# Interface changes in a minibinder against ChrR

The target is the anti-ECF sigma factor ChrR from Gammaproteobacteria.

Target sequence: MLNMDFNQSVSISTHRQSWVTSPMPGVWRKPLAREDAEQGHATSIVRYDPGASFSSHGHPKGEEILVLQGVFSDQTGDYAAGTYFRNPEGFSHAPFSHEGCIILVKLHQFQPDDRAHLTVQTDTASWGGTESVLQRLDLHQHNDEQVFMLKSQADVELDLSNALKGLELFVIEGELFENQQLFSQGCWIRRPRAAHRYRLGPGTRVWIKVNHLS

Starting binder sequence: MTNEQRINDIFQSIMDMVKAGKLTTRAQIKAKFLADFEEFLKFGPSEEEKKQFNDSMDAFLEAFEKGELMFYRV

Predicted structure:
Amino acid sequence: MLNMDFNQSVSISTHRQSWVTSPMPGVWRKPLAREDAEQGHATSIVRYDPGASFSSHGHPKGEEILVLQGVFSDQTGDYAAGTYFRNPEGFSHAPFSHEGCIILVKLHQFQPDDRAHLTVQTDTASWGGTESVLQRLDLHQHNDEQVFMLKSQADVELDLSNALKGLELFVIEGELFENQQLFSQGCWIRRPRAAHRYRLGPGTRVWIKVNHLS
Amino acid sequence: MTNEQRINDIFQSIMDMVKAGKLTTRAQIKAKFLADFEEFLKFGPSEEEKKQFNDSMDAFLEAFEKGELMFYRV
């Protein structure tokens, strides 16, 4: 069991973690949260060295991926950094990475009736708030659960007050402040609920998931 | 085919056999790895490639014993 008590606040600077070897050569991980079950809940940073691959497989309770660096590929295409996708139970793919990649991955944690199969290339997507210092891109919604990205052009305070049933953030670029505490690029943060003041510094991009913990 | 790809194919094949219930114990899995390693040696792998194979085999067996093997498939 790693960080599976959702009533506890967790913060990890993934730059300070060491890469852990995996059962597959050329695939490395930085574990963030996981059950001790073969097909249990798992959230991690995963690195593919150039040429790493898997044969076709699927994921009970689905899979979410955000590509952080490089290119993640499967039979449906090549997905560069900034791509977010969800692969539901029943979908199978044979992933590989010719040049290597780093991804944020969340395994086996779709809500019971969430079967969304989607891909969003966030670099070319239509962001909301184009005349604002804070822009938002919605990635997914299922009941109260929402996944979205924010990007800022200046210091800006966030309204996350609706995250009453869970808050999870990953700082892709820039700076996030929780009260007076700074979290920079590569920080992963999970809270049982939004109970603090959140602010982004200039030039920040953050991936956010809310209302998925209870 | 490169030796990196040969290593990947061996590990993927063994993972698939474990998932299918064709290999069910640590001893069976290790025996399969060692047999495949002997064949792999015929392709003249570097010392680094041999080390990668052995380190990854050890990680595979540990993950199997802990029931963690599926977490590495993305």

All structures and binding effects described here are computed predictions, and none has been measured.

## Step 1: Q52Y

Binder Q52, in helix 3, rests against P25 in a target loop. With tyrosine in its place, predicted binding is essentially unchanged, and the starting design remains the parent, the best design so far.

Y52 keeps the P25 contact and adds a hydrogen bond to the backbone of target G26, while binder E68 and F71 lose their packing with target R34 and A42, respectively. The gain and the losses may cancel.

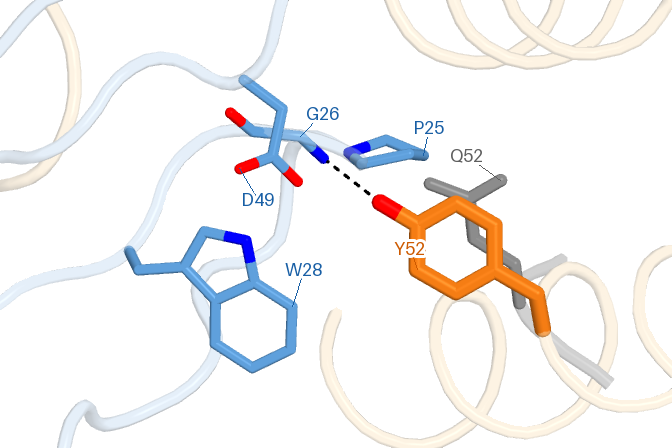
Q52Y beside target P25, G26, W28 and D49, with the old side chain in gray, the new one in orange and target residues in blue. Dashes in these pictures mark polar contacts in a single prediction; a bond that most other predictions lack is treated as absent in the text.

## Step 2: Q12N

In helix 1, binder Q12 lies against target M24, F54 and S55 and hydrogen-bonds to the backbone and side chain of S55. Shortening it to asparagine gives a large predicted gain, and this variant becomes the parent.

N12 touches the same residues but now bonds to the backbones of target S53 and S55. With one methylene fewer, the amide probably sits at a better distance from this loop's main chain and has less flexibility to lose on binding.

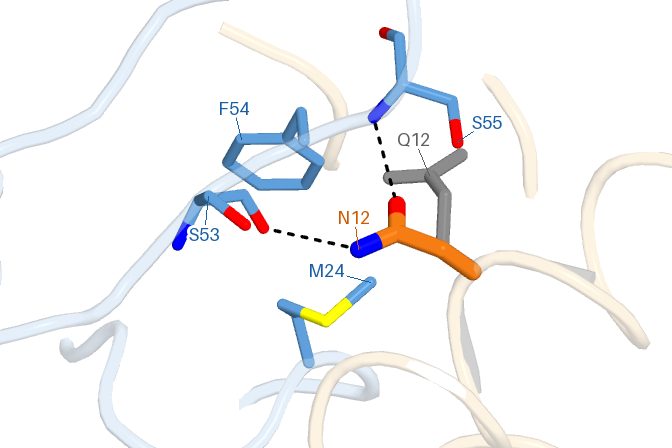
Q12N with target M24, S53, F54 and S55.

## Step 3: N8T

Binder N8, a helical turn before position 12, touches target S53 and hydrogen-bonds to its backbone and side chain. Threonine is predicted to be tolerated, with no advantage, so the parent keeps N8.

T8 still touches S53 but makes no hydrogen bond to it, which suggests that these bonds contribute little in this parent.

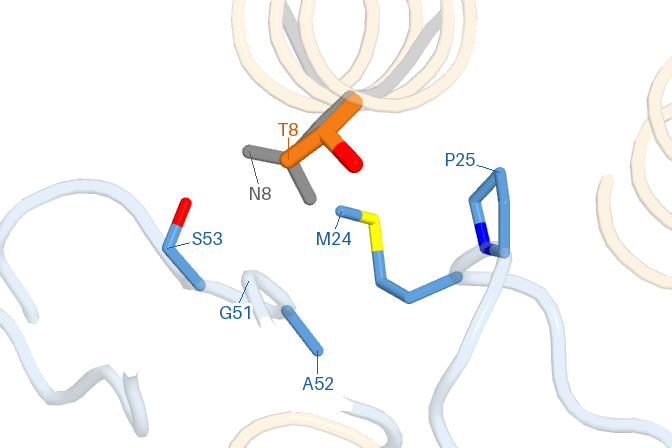
N8T near target M24, P25, G51, A52 and S53.

## Step 4: M70Q

Binder M70, in helix 4, leans on target E38. Glutamine leaves predicted binding about the same and is not carried forward.

Q70 also lies against E38, and its backbone forms a hydrogen bond to that residue. A neutral polar side chain of similar length seems able to stand in for methionine.

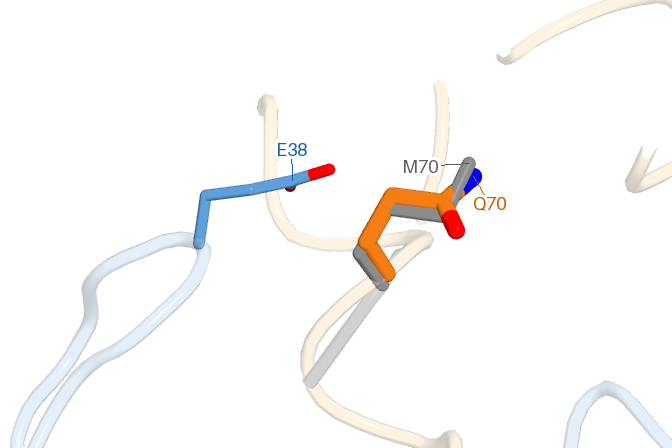
M70Q next to target E38.

## Step 5: M70K

The same methionine, in contact with target E38, now becomes lysine. The change is predicted to be severely damaging, and M70 stays.

The variant cannot be placed reliably on the target, so there are no contacts to explain the loss. Since neutral glutamine is tolerated, the positive charge may be responsible, even though a neighbouring glutamate would seem to invite a salt bridge.

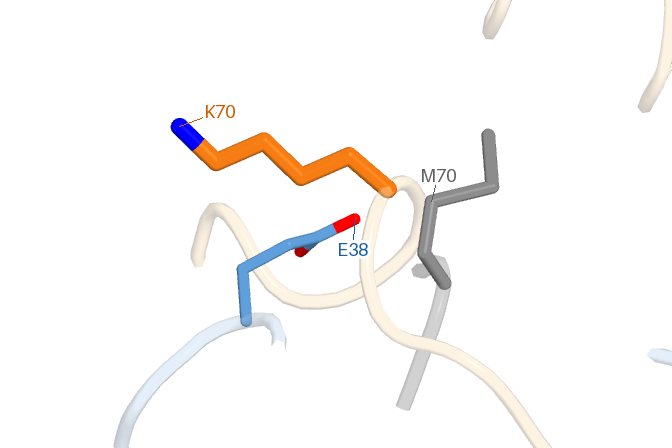
M70K laid onto the parent's pose, beside target E38.

## Step 6: F11G

The ring of binder F11, in helix 1, covers target M24 and P25. Replacing it with glycine causes a large predicted loss, and the parent is retained.

G11 only grazes M24. Binder Q52 also loses contact with target P25, although binder N8 gains a bond to the P25 backbone. The likely cost is the loss of hydrophobic burial against this loop, and glycine may destabilize the helix as well.

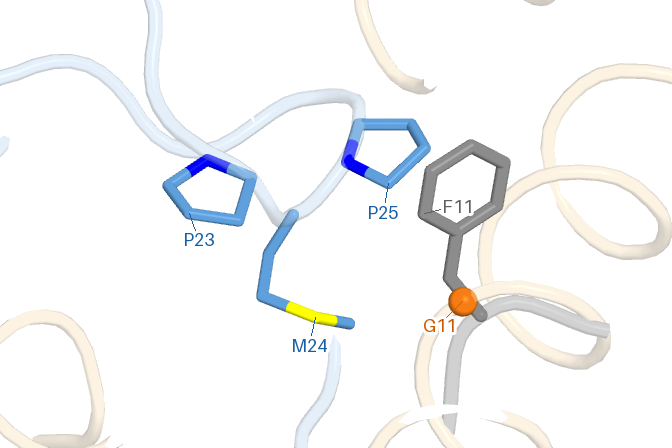
F11G facing target P23, M24 and P25.

## Step 7: E68Q

Binder E68, in helix 4, forms a salt bridge with target R34 but also sits near the like charge of target D36. When it becomes glutamine, predicted binding is effectively unchanged, so E68 is kept.

Q68 hydrogen-bonds to R34 and to the D36 backbone, and its own backbone bonds to target E38. Binder V74 loses contact with target V105. Relief of the repulsion and the new bonds plausibly offset the missing salt bridge.

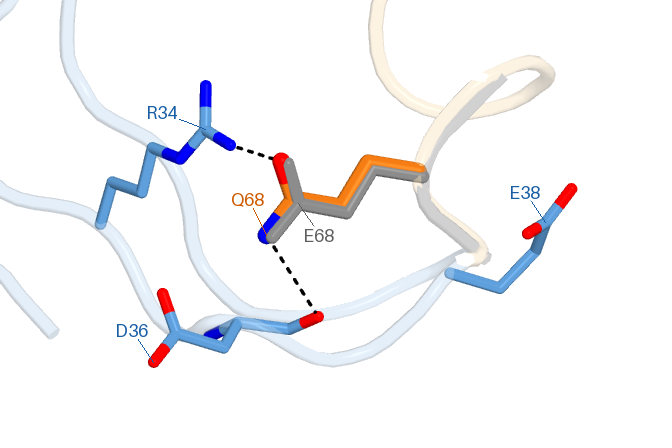
E68Q among target R34, D36 and E38.

## Step 8: R73Q

Binder R73, in the C-terminal tail, lies along target F54 and H57. Glutamine is predicted to be tolerated without benefit, and the parent stays as it is.

Q73 touches the same residues, so this contact probably depends more on side-chain packing than on positive charge.

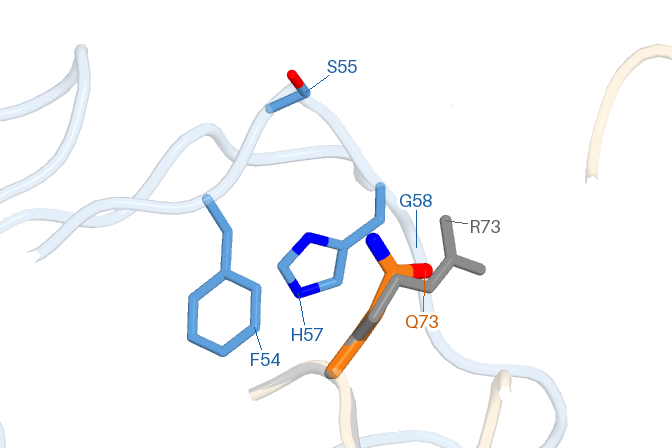
R73Q with target F54, S55, H57 and G58.

## Step 9: E4L

Near the start of helix 1, binder E4 makes only a glancing contact with target P50. Leucine here is expected to enhance affinity, and it joins Q12N in the parent.

L4 settles against target P25. Binder N8 exchanges its bond to the side chain of target S53 for one to the P25 backbone, and binder F71 gains packing with target E38. A nonpolar side chain likely suits the proline ring, extending the hydrophobic patch formed by binder I7 and F11.

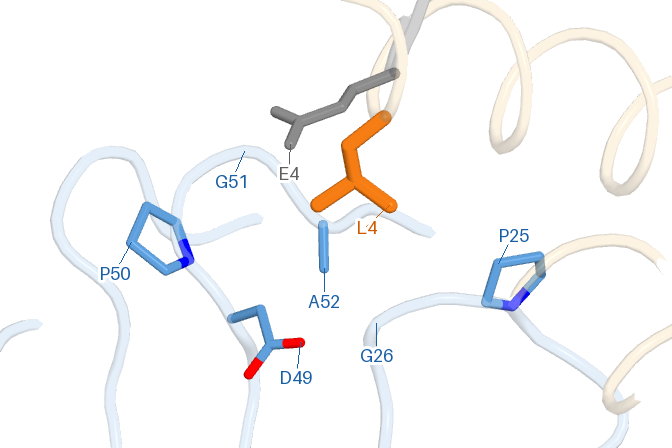
E4L near target P25, G26, D49, P50, G51 and A52.

## Step 10: Q52Y

Binder Q52 still touches target P25, and the change to tyrosine is now made in the E4L/Q12N parent. Predicted binding is reduced, so Q52 stays.

As in step 1, Y52 contacts P25 and bonds to the backbone of target G26. This time binder L4 and N8 lose their contacts with P25, and binder S56 loses its bond to the backbone of target S22. The bulky ring may compete with L4 for room around the proline, which would explain why the same change is neutral in one parent and costly in another.

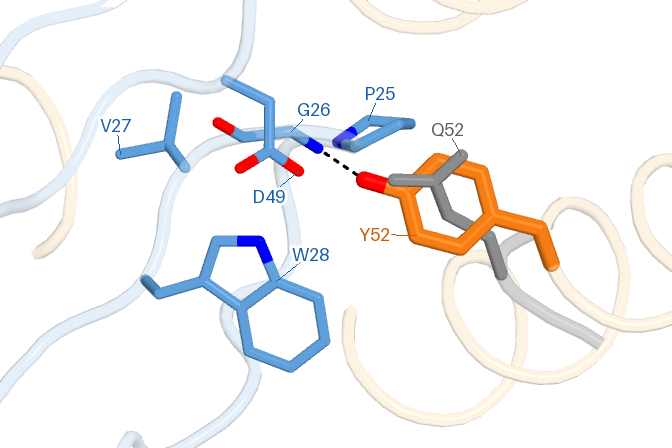
Q52Y beside target P25, G26, V27, W28 and D49.

## Step 11: F71Q

Binder F71, in helix 4, sits against target R34, E38 and A42 and shares a main-chain hydrogen bond with E38. With glutamine, the modelled interface improves, and the change is carried forward.

Q71 keeps that bond and the packing with R34 and A42. It adds hydrogen bonds to target R34 and to the backbones of target E35, A37, G40 and H41, while binder G67 gains a main-chain bond with target E38. This stretch of the target offers polar backbone groups that an amide can pair with and a phenyl ring cannot, which probably accounts for the gain.

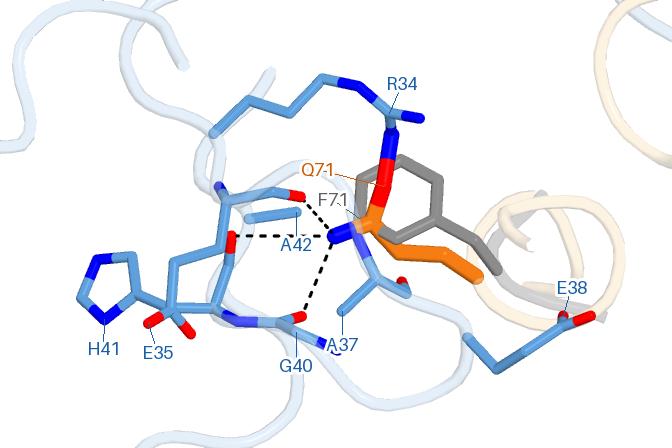
F71Q with target R34, E35, A37, E38, G40, H41 and A42.

## Step 12: Y72V

Binder Y72, at the end of helix 4, contacts target P23 and R29, and its backbone hydrogen-bonds to R29. Valine is predicted to be damaging and is not adopted.

V72 retains only the P23 contact, and binder A59 loses its hold on target S22. Valine is probably too short to span P23 and R29, and it lacks the aromatic face that can lie against an arginine.

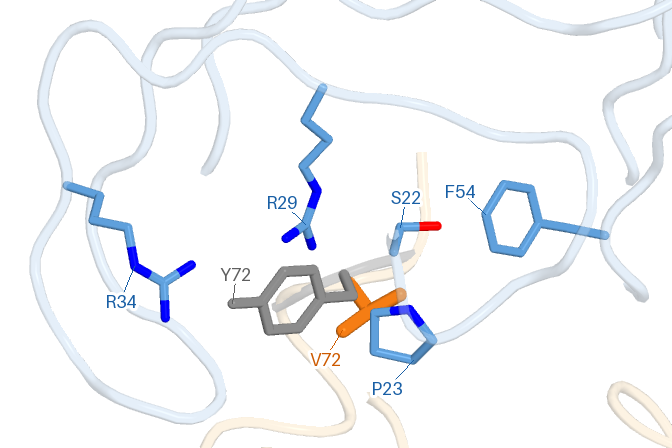
Y72V among target S22, P23, R29, R34 and F54.

## Step 13: N12I

Binder N12 touches target M24, F54 and S55 and bonds to the backbones of target S53 and S55. Changing it to isoleucine brings a predicted loss, so the parent keeps asparagine.

I12 still meets F54 and S55, but the hydrogen bonds and the M24 contact are gone. Binder L4 and N8 lose their contacts with target P25, while N8 regains its bond to the S53 side chain and binder M15 picks up M24. A branched hydrocarbon apparently cannot replace an amide that pairs with the target's main chain.

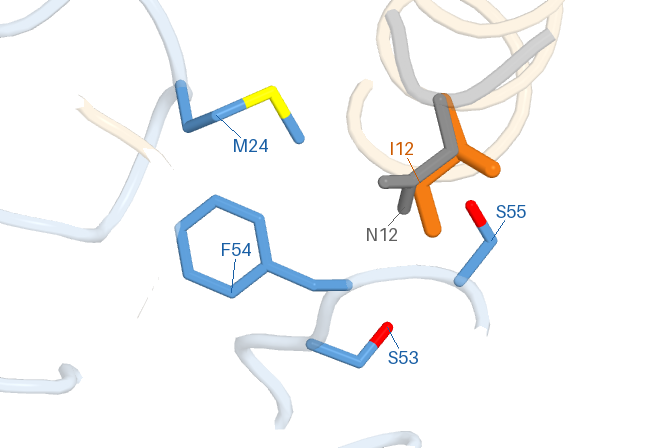
N12I facing target M24, S53, F54 and S55.

## Step 14: K19F

Binder K19, further along helix 1, has no consistent contact with the target. With phenylalanine there, predicted binding is about the same, and K19 is retained.

F19 just brushes target E38. Binder M70 gains a contact with target P60, and binder Q71 loses its bonds to the backbones of target G40 and H41. The position seems too peripheral for a large ring to bury much surface.

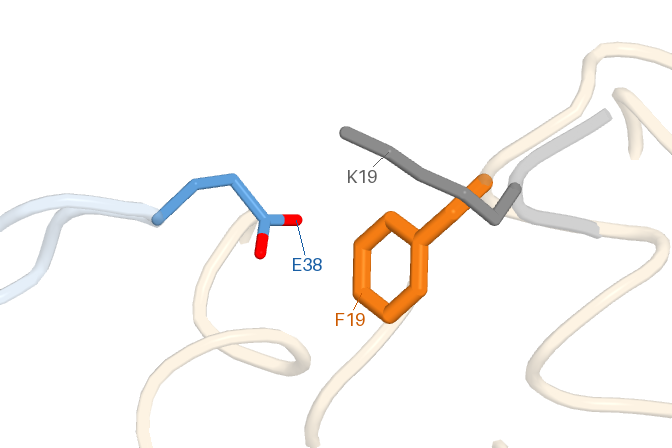
K19F and target E38.

## Step 15: I7M

Binder I7, in helix 1, rests on target P25. Methionine is predicted to be advantageous, and the variant becomes the parent.

M7 contacts the same proline. Binder L4 now also reaches target G26, while binder Q71 loses its bond to the backbone of target H41. These small shifts do not clearly explain the gain, though a flexible, unbranched side chain may let the helix fit more closely around P25.

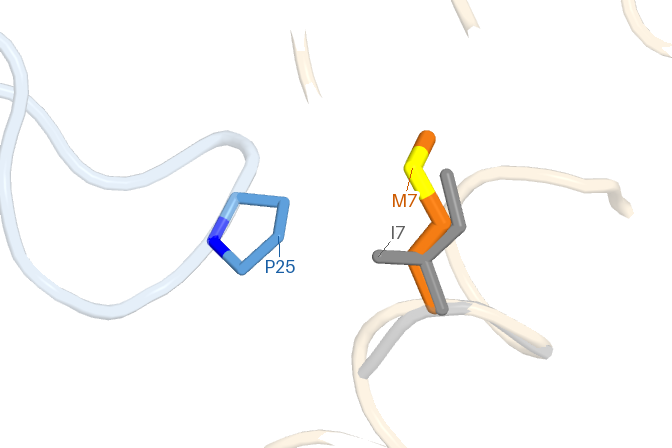
I7M against target P25.

## Step 16: N12M

Binder N12, still packed against target M24, F54 and S55 and bonded to the S53 and S55 backbones, is changed to methionine. The modelled interface deteriorates, and N12 stays.

M12 preserves the packing but forms none of the hydrogen bonds. Binder L4 loses its contact with target G26 and binder D16 its bond to S55, although the backbone of binder E68 gains a bond to target E38. Together with the glutamine and isoleucine variants, this suggests that position 12 needs both an amide and the shorter reach of asparagine.

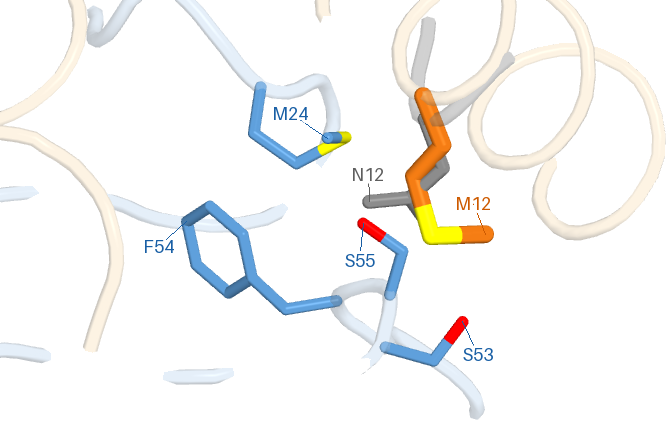
N12M with target M24, S53, F54 and S55.

## The best design

The best design of the series carries E4L/I7M/Q12N/F71Q. Its predicted binding is greatly improved over the starting design, and its interface is modelled with confidence.

Final binder sequence: MTNLQRMNDIFNSIMDMVKAGKLTTRAQIKAKFLADFEEFLKFGPSEEEKKQFNDSMDAFLEAFEKGELMQYRV

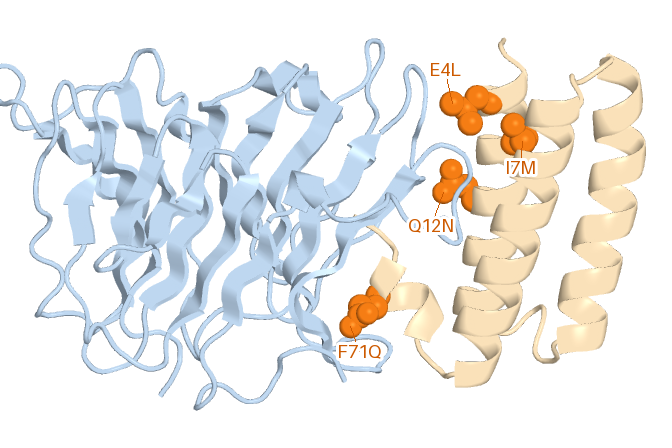
The whole final complex, with the target in pale blue, the binder in pale orange and the side chains changed by E4L/I7M/Q12N/F71Q as orange spheres.

## What ChrR wants from a binder

The predictions favor hydrophobic cover over target P23, M24 and P25. Leucine at binder position 4, methionine at 7 and phenylalanine at 11 supply it from helix 1, and binder Y72 bridges target P23 and R29. Where the target presents loop backbone, they favor well-placed amides: asparagine at binder position 12 for target S53 and S55, and glutamine at binder position 71 for the target stretch from R34 to G40. Binder V74 also contacts target V46, F54 and V105 and bonds through its backbone to target H57, H59 and H93, but no change tests its importance.

Glutamine at binder position 68, 70 or 73, threonine at 8 and phenylalanine at 19 are each predicted to be tolerated without a gain, so an extra hydrogen bond or a larger ring is not enough in itself. The predictions argue against small side chains at binder positions 11 and 72, hydrophobic replacements at 12, lysine at 70, and tyrosine at 52 once L4 and N12 are in place.